The binding site on this target, a DUF4351 domain-containing protein from an unclassified Nostoc, mixes opposing chemistries. Its helices and loops present acidic side chains, arginines, hydrophobic patches and exposed backbone, all of which an antibody Fv had to accommodate at once. Every structure and effect described here was computed by prediction, not measured.

Target: MKHPLSNVHYNYYDEKIGLHQGIQQGIQQGMQRQLVRLLQRRFGEIPQELVVRLEGESVEKLESLMDTAIAVNSLDEFLQSYN

Starting design: VH: QVQLQQSDAELVKPGASVKISCKASGYSITEDMLHWVKQKPEQGLEWIGYILLSWNLIKYNEKFKGKATLTADKSSSTAYMQLNSLTSEDSAVYFCKMSGNHYWGQGTTLTVSS VL: DIVMTQSQKFMSTSLGNRVSVTCKASQNIYESLAWFQQKPGQSPKTLIYSADVRNSGVPDRFTGSGSGTDFTLTINNVQSEDLAEYFCQQYKSDPYTFGGGTKLEIK

This is the structural model for those sequences.
Amino acid sequence: MKHPLSNVHYNYYDEKIGLHQGIQQGIQQGMQRQLVRLLQRRFGEIPQELVVRLEGESVEKLESLMDTAIAVNSLDEFLQSYN
Amino acid sequence: QVQLQQSDAELVKPGASVKISCKASGYSITEDMLHWVKQKPEQGLEWIGYILLSWNLIKYNEKFKGKATLTADKSSSTAYMQLNSLTSEDSAVYFCKMSGNHYWGQGTTLTVSS
Amino acid sequence: DIVMTQSQKFMSTSLGNRVSVTCKASQNIYESLAWFQQKPGQSPKTLIYSADVRNSGVPDRFTGSGSGTDFTLTINNVQSEDLAEYFCQQYKSDPYTFGGGTKLEIK
Repeated sequence: MKHPLSNVHYNYYDEKIGLHQGIQQGIQQGMQRQLVRLLQRRFGEIPQELVVRLEGESVEKLESLMDTAIAVNSLDEFLQSYN
Repeated sequence: QVQLQQSDAELVKPGASVKISCKASGYSITEDMLHWVKQKPEQGLEWIGYILLSWNLIKYNEKFKGKATLTADKSSSTAYMQLNSLTSEDSAVYFCKMSGNHYWGQGTTLTVSS
Repeated sequence: DIVMTQSQKFMSTSLGNRVSVTCKASQNIYESLAWFQQKPGQSPKTLIYSADVRNSGVPDRFTGSGSGTDFTLTINNVQSEDLAEYFCQQYKSDPYTFGGGTKLEIK
């Protein structure tokens, strides 16, 4: 160790990373909830297994699944396309 | 136009088993979750479970595991619920219901009498 | 398990009146709530799902409202055929659970 960053710089950097990660988690959770809401409004009840799988999906995948949820005509059609 | 037609009422002795059917017409049972619900006159409604053929899922309320067995036949668009080791506590009206179209079967009355 | 409470077991009203049936969930269920109507000797009929979406063929005098934990079924211009029991059900998570029901009498 030759020239370490100060504690002030490390604390600021760590806080900024933590805020970014918290915002990304909030976006993902919000999108998952909206997708579940859309599916339920279109198709009624949905399986808990689907809700849980959606909790693990990326923001990018949730965006794609939102488009699929708009395009399909039944829960079966959504589930088949999801794989 | 969609209809869920359930099998006729059953009168059985304790310890027997019954198999109740629910046939869908105008709609395929592969399209949606098909639920089973129990109703006793003064005890209200209880969810038994569902079958979802799209993902090969069968889910049970913990209370009915071992009591109920759910199956389906895609080709006849018919769902089945078998109830085992019957007691007087199983005397009730049993309904099937589709999630997406919100149709209910007409109900099947089960009477377990010694 | 999520407990669904319908605090009014019986309600009485007159033709043409407005009546509200309430349902409370023991925890947040968002909008994952349905209302059913059951007439004596008949199977339930779905009136409302997703808290406020009227099922096909249901008269527009039936409306649903609420989210989270507090939900209301409102029947405007009550008709004689509205003599029934009304149940709420949550489907947010397993096991799906029903309210105890509210019996509507029409004077």

Residues are numbered sequentially along each chain, not by an antibody convention. Each candidate was made from the best design so far and compared with it.

## Candidate 1: VH Ser54

Glycine was put in place of VH Ser54, a CDR-H2 residue that touched target Leu79 and hydrogen-bonded to Asp76 and, through backbone, Gln80. The candidate ranked lower. It yielded no reliable pose, but losing the hydroxyl and loosening the loop could both have contributed.

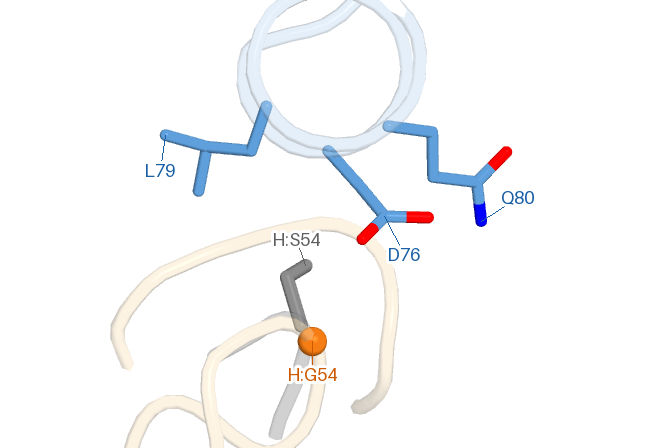
Glycine in place of VH Ser54 near target Asp76, Leu79 and Gln80, with the old side chain gray, the new residue orange and target residues blue. These views use one predicted model apiece and draw its polar contacts as dashes; the discussion ignores those that don't recur across predictions.

## Candidate 2: VH Met33

Phenylalanine in place of VH Met33 altered a CDR-H1 side chain lying against target Glu45, Ile46, Pro47 and Leu75. This was predicted to diminish binding. The complex could not be modelled with confidence; a rigid ring may fit this spot less well than flexible methionine.

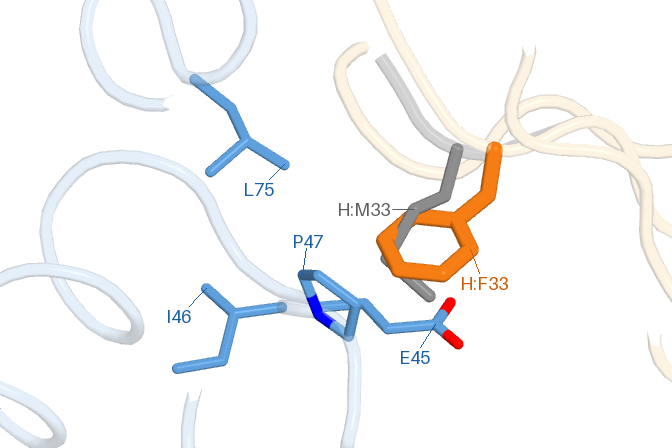
Phenylalanine in place of VH Met33, with target Glu45, Ile46, Pro47 and Leu75.

## Candidate 3: VH Ser99

In CDR-H3, VH Ser99 hydrogen-bonded to target Glu45. With aspartate in its place, the design ranked far lower. No dependable pose emerged, although trading a hydrogen-bond donor for a negative charge beside glutamate would be expected to cause repulsion.

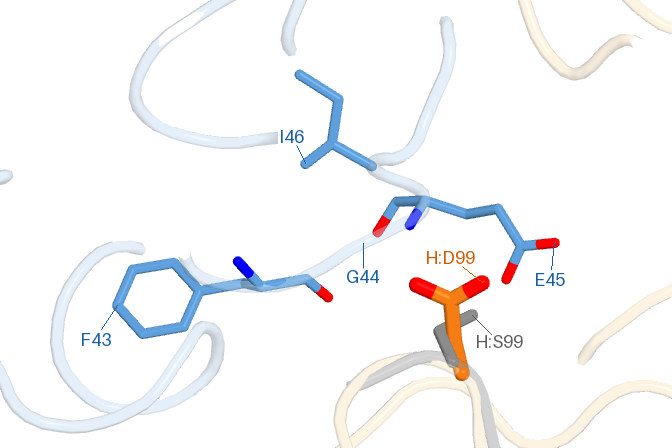
Aspartate in place of VH Ser99, laid onto the earlier design's pose, with target Phe43, Gly44, Glu45 and Ile46.

## Candidate 4: VH Leu52

This candidate carried phenylalanine in place of VH Leu52, which rested against target Pro47 and Leu79 from CDR-H2. It ranked lower. The ring also reached target Leu75, but VH Met33 lost touch with Leu75 and Glu45, and VH Glu31 exchanged its backbone bond to target Asp76 for a close approach of like charges. The added bulk apparently disturbed its neighbors.

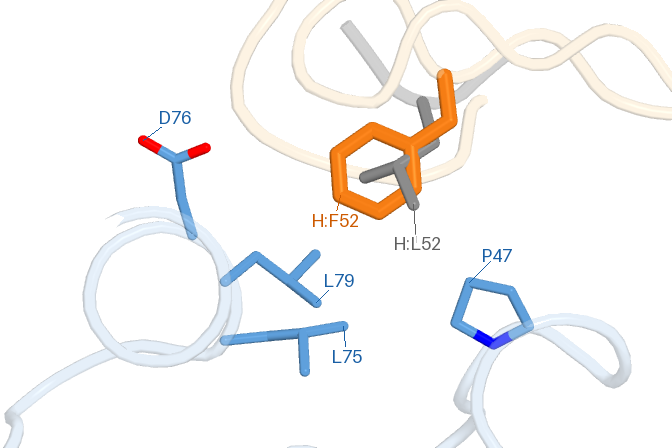
Phenylalanine in place of VH Leu52, with target Pro47, Leu75, Asp76 and Leu79.

## Candidate 5: VL Tyr91

Threonine was introduced in place of VL Tyr91, whose ring met target Gln40 and Glu45 from CDR-L3. The substitution was predicted to boost binding and was carried forward. Threonine touched only Glu45, and VH His35 lost its hydrogen bond to that residue. However, VH Gly100 gained a backbone bond to target Phe43, and VH Leu57 reached target Pro47. The smaller side chain may have let the target loop settle more closely.

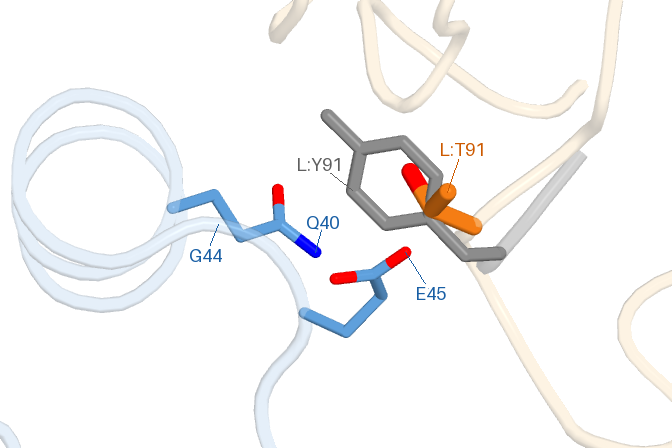
Threonine in place of VL Tyr91, with target Gln40, Gly44 and Glu45.

## Candidate 6: VH Met33

Phenylalanine in place of VH Met33 was tested again, now alongside VL Thr91, with methionine still contacting target Glu45, Ile46, Pro47 and Leu75. Once more it ranked lower. The ring kept those partners, but backbone bonds from VH Glu31 to target Asp76 and VH Gly100 to target Phe43 disappeared. Despite some gains elsewhere, it seemed to strain the surrounding fit.

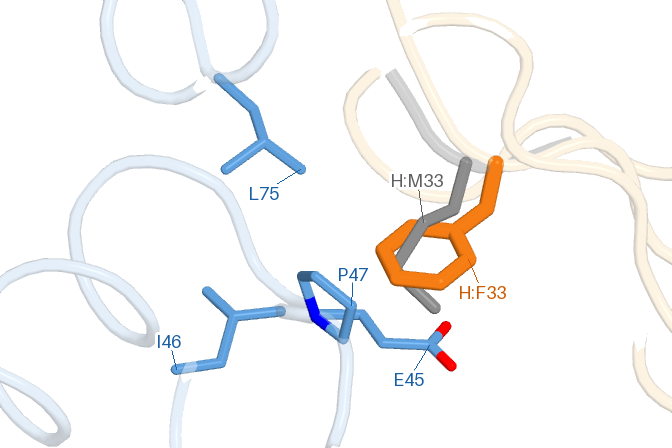
Phenylalanine in place of VH Met33, with target Glu45, Ile46, Pro47 and Leu75.

## Candidate 7: VH Asp32

VH Asp32, in CDR-H1, only grazed target Phe43 and Leu75. Asparagine in its place ranked higher, giving a new best design so far. The amide hydrogen-bonded to the Phe43 backbone and lay against Leu75. Unlike charged aspartate, asparagine can donate a hydrogen bond and is easier to bury, which probably explains the gain.

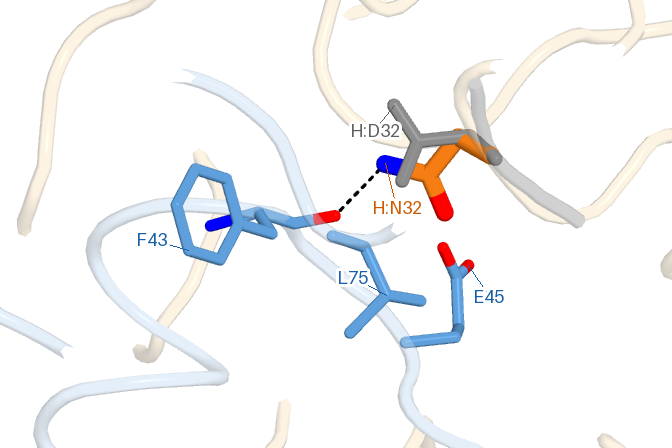
Asparagine in place of VH Asp32, with target Phe43, Glu45 and Leu75.

## Candidate 8: VH Ser99

Valine in place of VH Ser99 removed the hydroxyl bonded to target Glu45. Predicted binding diminished. Valine touched target Gly44 and Glu45 without hydrogen bonding, and VH Met33 slipped off target Leu75. Together with the aspartate result, this suggested that the position favors a small donor.

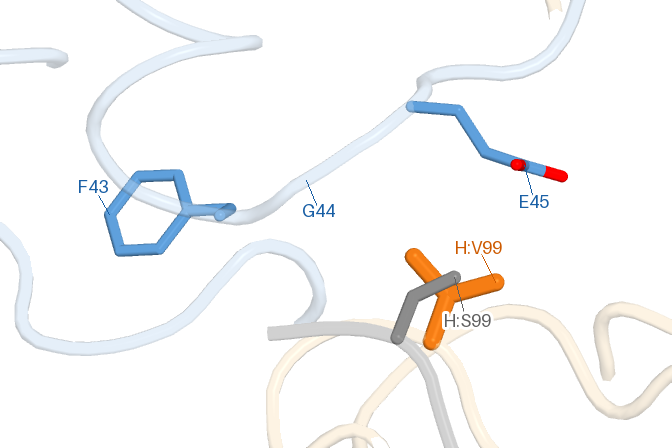
Valine in place of VH Ser99, with target Phe43, Gly44 and Glu45.

## Candidate 9: VH Gly100

Serine was put in place of VH Gly100, the CDR-H3 residue sharing a backbone hydrogen bond with target Phe43. The ranking was essentially unchanged, and glycine stayed. Serine lacked that bond and merely brushed target Gly44 and Glu45, while VH His35 regained its bond to Glu45, perhaps offsetting the loss.

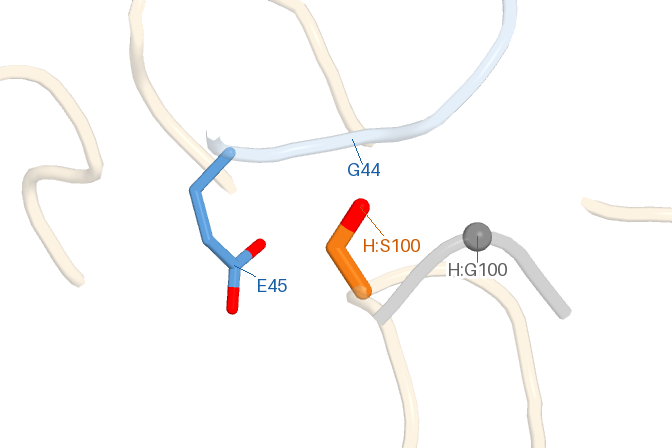
Serine in place of VH Gly100, with the old binder laid onto the new pose, near target Gly44 and Glu45.

## Candidate 10: VL Tyr96

Arginine in place of VL Tyr96 changed a CDR-L3 residue that touched target Glu45 and hydrogen-bonded to the Ile46 backbone. The candidate ranked higher and became the best design so far. Arginine preserved the Ile46 bond and added a salt bridge to Glu45, the likely source of the improvement. Hydrogen bonds also formed from VH His35 to target Glu45 and from VH Tyr50 to target Glu49.

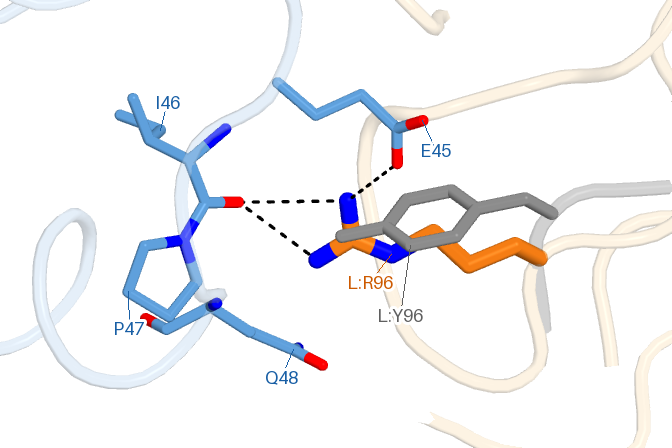
Arginine in place of VL Tyr96, with target Glu45, Ile46, Pro47 and Gln48.

## Candidate 11: VL Tyr49

The framework residue VL Tyr49 lay against target Arg41 and Gly44. Tryptophan in its place left the ranking about level and was not retained. It kept the Gly44 contact and traded packing against Arg41 for hydrogen bonds to the target backbone at Gln40 and Arg41, apparently an even exchange.

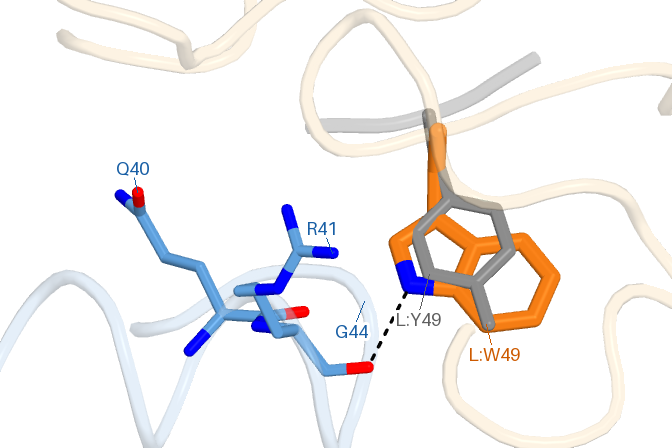
Tryptophan in place of VL Tyr49, with target Gln40, Arg41 and Gly44.

## Candidate 12: VL Arg96

Valine was tested in place of VL Arg96, which engaged target Glu45 and the Ile46 backbone. This was predicted to diminish binding. Valine made no persistent target contact, and VH Tyr50 and Leu57 lost touch with target Pro47. It presumably lacked the reach and donor groups that both tyrosine and arginine offered.

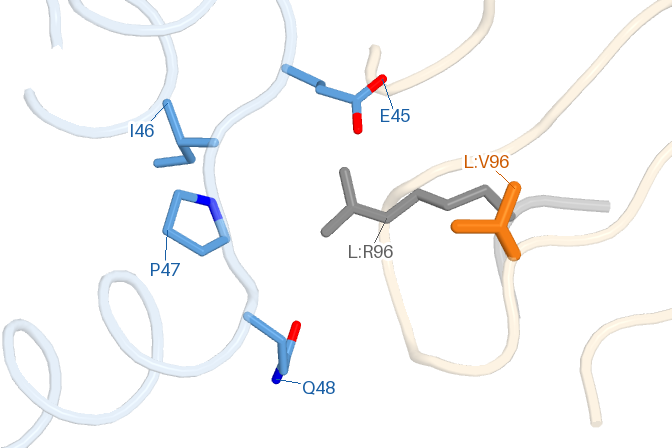
Valine in place of VL Arg96, with target Glu45, Ile46, Pro47 and Gln48.

## Candidate 13: VL Ser93

Asparagine in place of VL Ser93 enlarged a CDR-L3 residue that scarcely reached target Gln48. The two designs ranked about equally, so serine remained. Asparagine made fuller contact with Gln48, but this seemingly peripheral interaction added little.

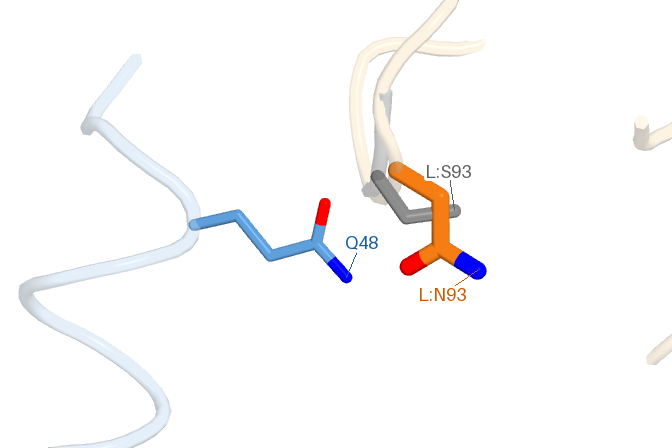
Asparagine in place of VL Ser93, with target Gln48.

## Candidate 14: VL Ser50

In CDR-L2, VL Ser50 hydrogen-bonded to the target Gln40 backbone and touched Arg41. Arginine in its place ranked lower. The new side chain bonded to Gln40 but brought its positive charge up against target Arg37, and repulsion probably outweighed the added contacts.

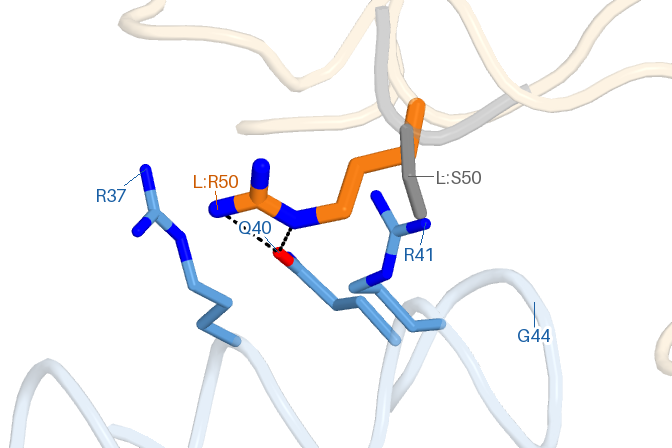
Arginine in place of VL Ser50, with target Arg37, Gln40, Arg41 and Gly44.

## Candidate 15: VL Thr91

Tyrosine in place of VL Thr91, which touched target Glu45, restored the starting residue. The candidate ranked lower. The ring recovered its contact with target Gln40, but VH Ser99 lost its bond to Glu45 and VL Val53 lost contact with target Arg41. As in candidate 5, the smaller residue appeared to leave room for better interactions nearby.

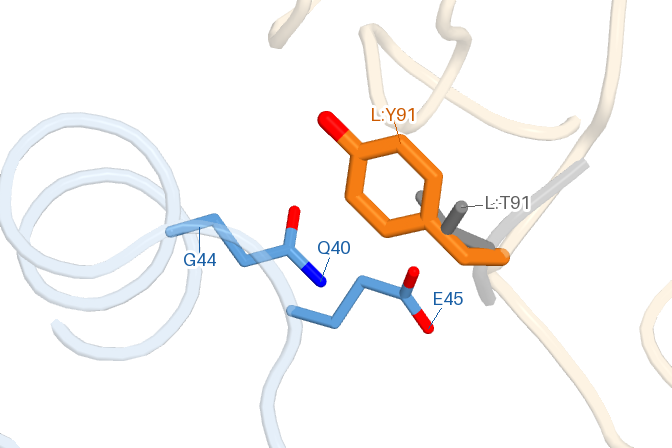
Tyrosine in place of VL Thr91, with target Gln40, Gly44 and Glu45.

## Candidate 16: VH Lys59

Arginine was put in place of VH Lys59, the CDR-H2 salt-bridge partner of target Glu49. Predicted binding held about steady, and lysine was kept. Arginine formed the same bridge, suggesting that either positive side chain serves here.

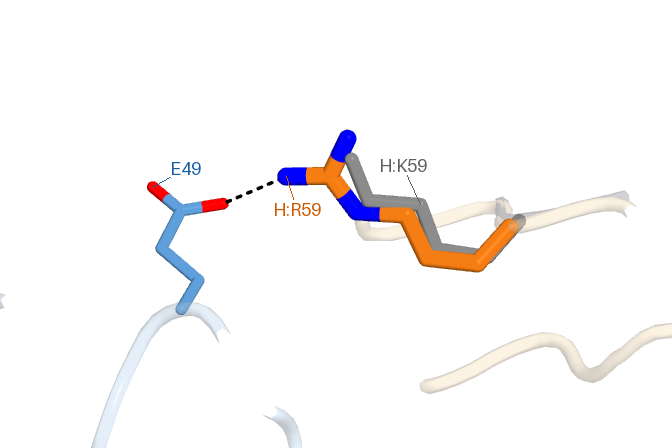
Arginine in place of VH Lys59, with target Glu49.

## The final design

Candidate 10 was the best overall. It combined VL Thr91, VH Asn32 and VL Arg96, ranked far higher than the start and had a confidently predicted interface.

Final design: VH: QVQLQQSDAELVKPGASVKISCKASGYSITENMLHWVKQKPEQGLEWIGYILLSWNLIKYNEKFKGKATLTADKSSSTAYMQLNSLTSEDSAVYFCKMSGNHYWGQGTTLTVSS VL: DIVMTQSQKFMSTSLGNRVSVTCKASQNIYESLAWFQQKPGQSPKTLIYSADVRNSGVPDRFTGSGSGTDFTLTINNVQSEDLAEYFCQQTKSDPRTFGGGTKLEIK

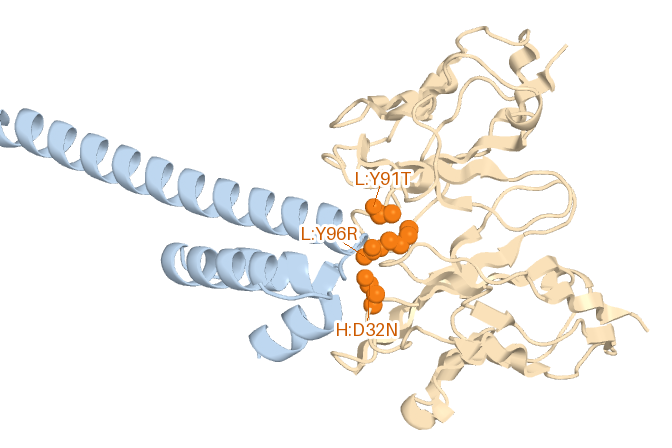
The final complex, with the target pale blue, the binder pale orange and side chains that differ from the start as orange spheres.

## What the predictions favor

The interface centered on the target loop around Glu45. The predictions favored surrounding that carboxylate with positive charges and donors: VL Arg96, VH Lys97, VH His35 and a small hydroxyl at VH Ser99. They also favored bonding to the target backbone, at Phe43 through neutral VH Asn32 and at Ile46 through VL Arg96, while keeping VL position 91 compact.

Around target Pro47 and Leu79, aliphatic VH Met33 and Leu52 were preferred to phenylalanine, and VH Ser54, bonded to target Asp76, to glycine. VH Trp55 covered target Leu50, Arg53, Leu79 and Tyr82, and VL Asp52 paired with target Arg41, though neither was varied. Target Glu49 accepted lysine or arginine at VH position 59.

The predictions argued against negative charge beside target Glu45, positive charge beside target Arg37, valine in place of the donors at VH position 99 and VL position 96, and aromatic bulk that gains contacts at the expense of neighboring hydrogen bonds.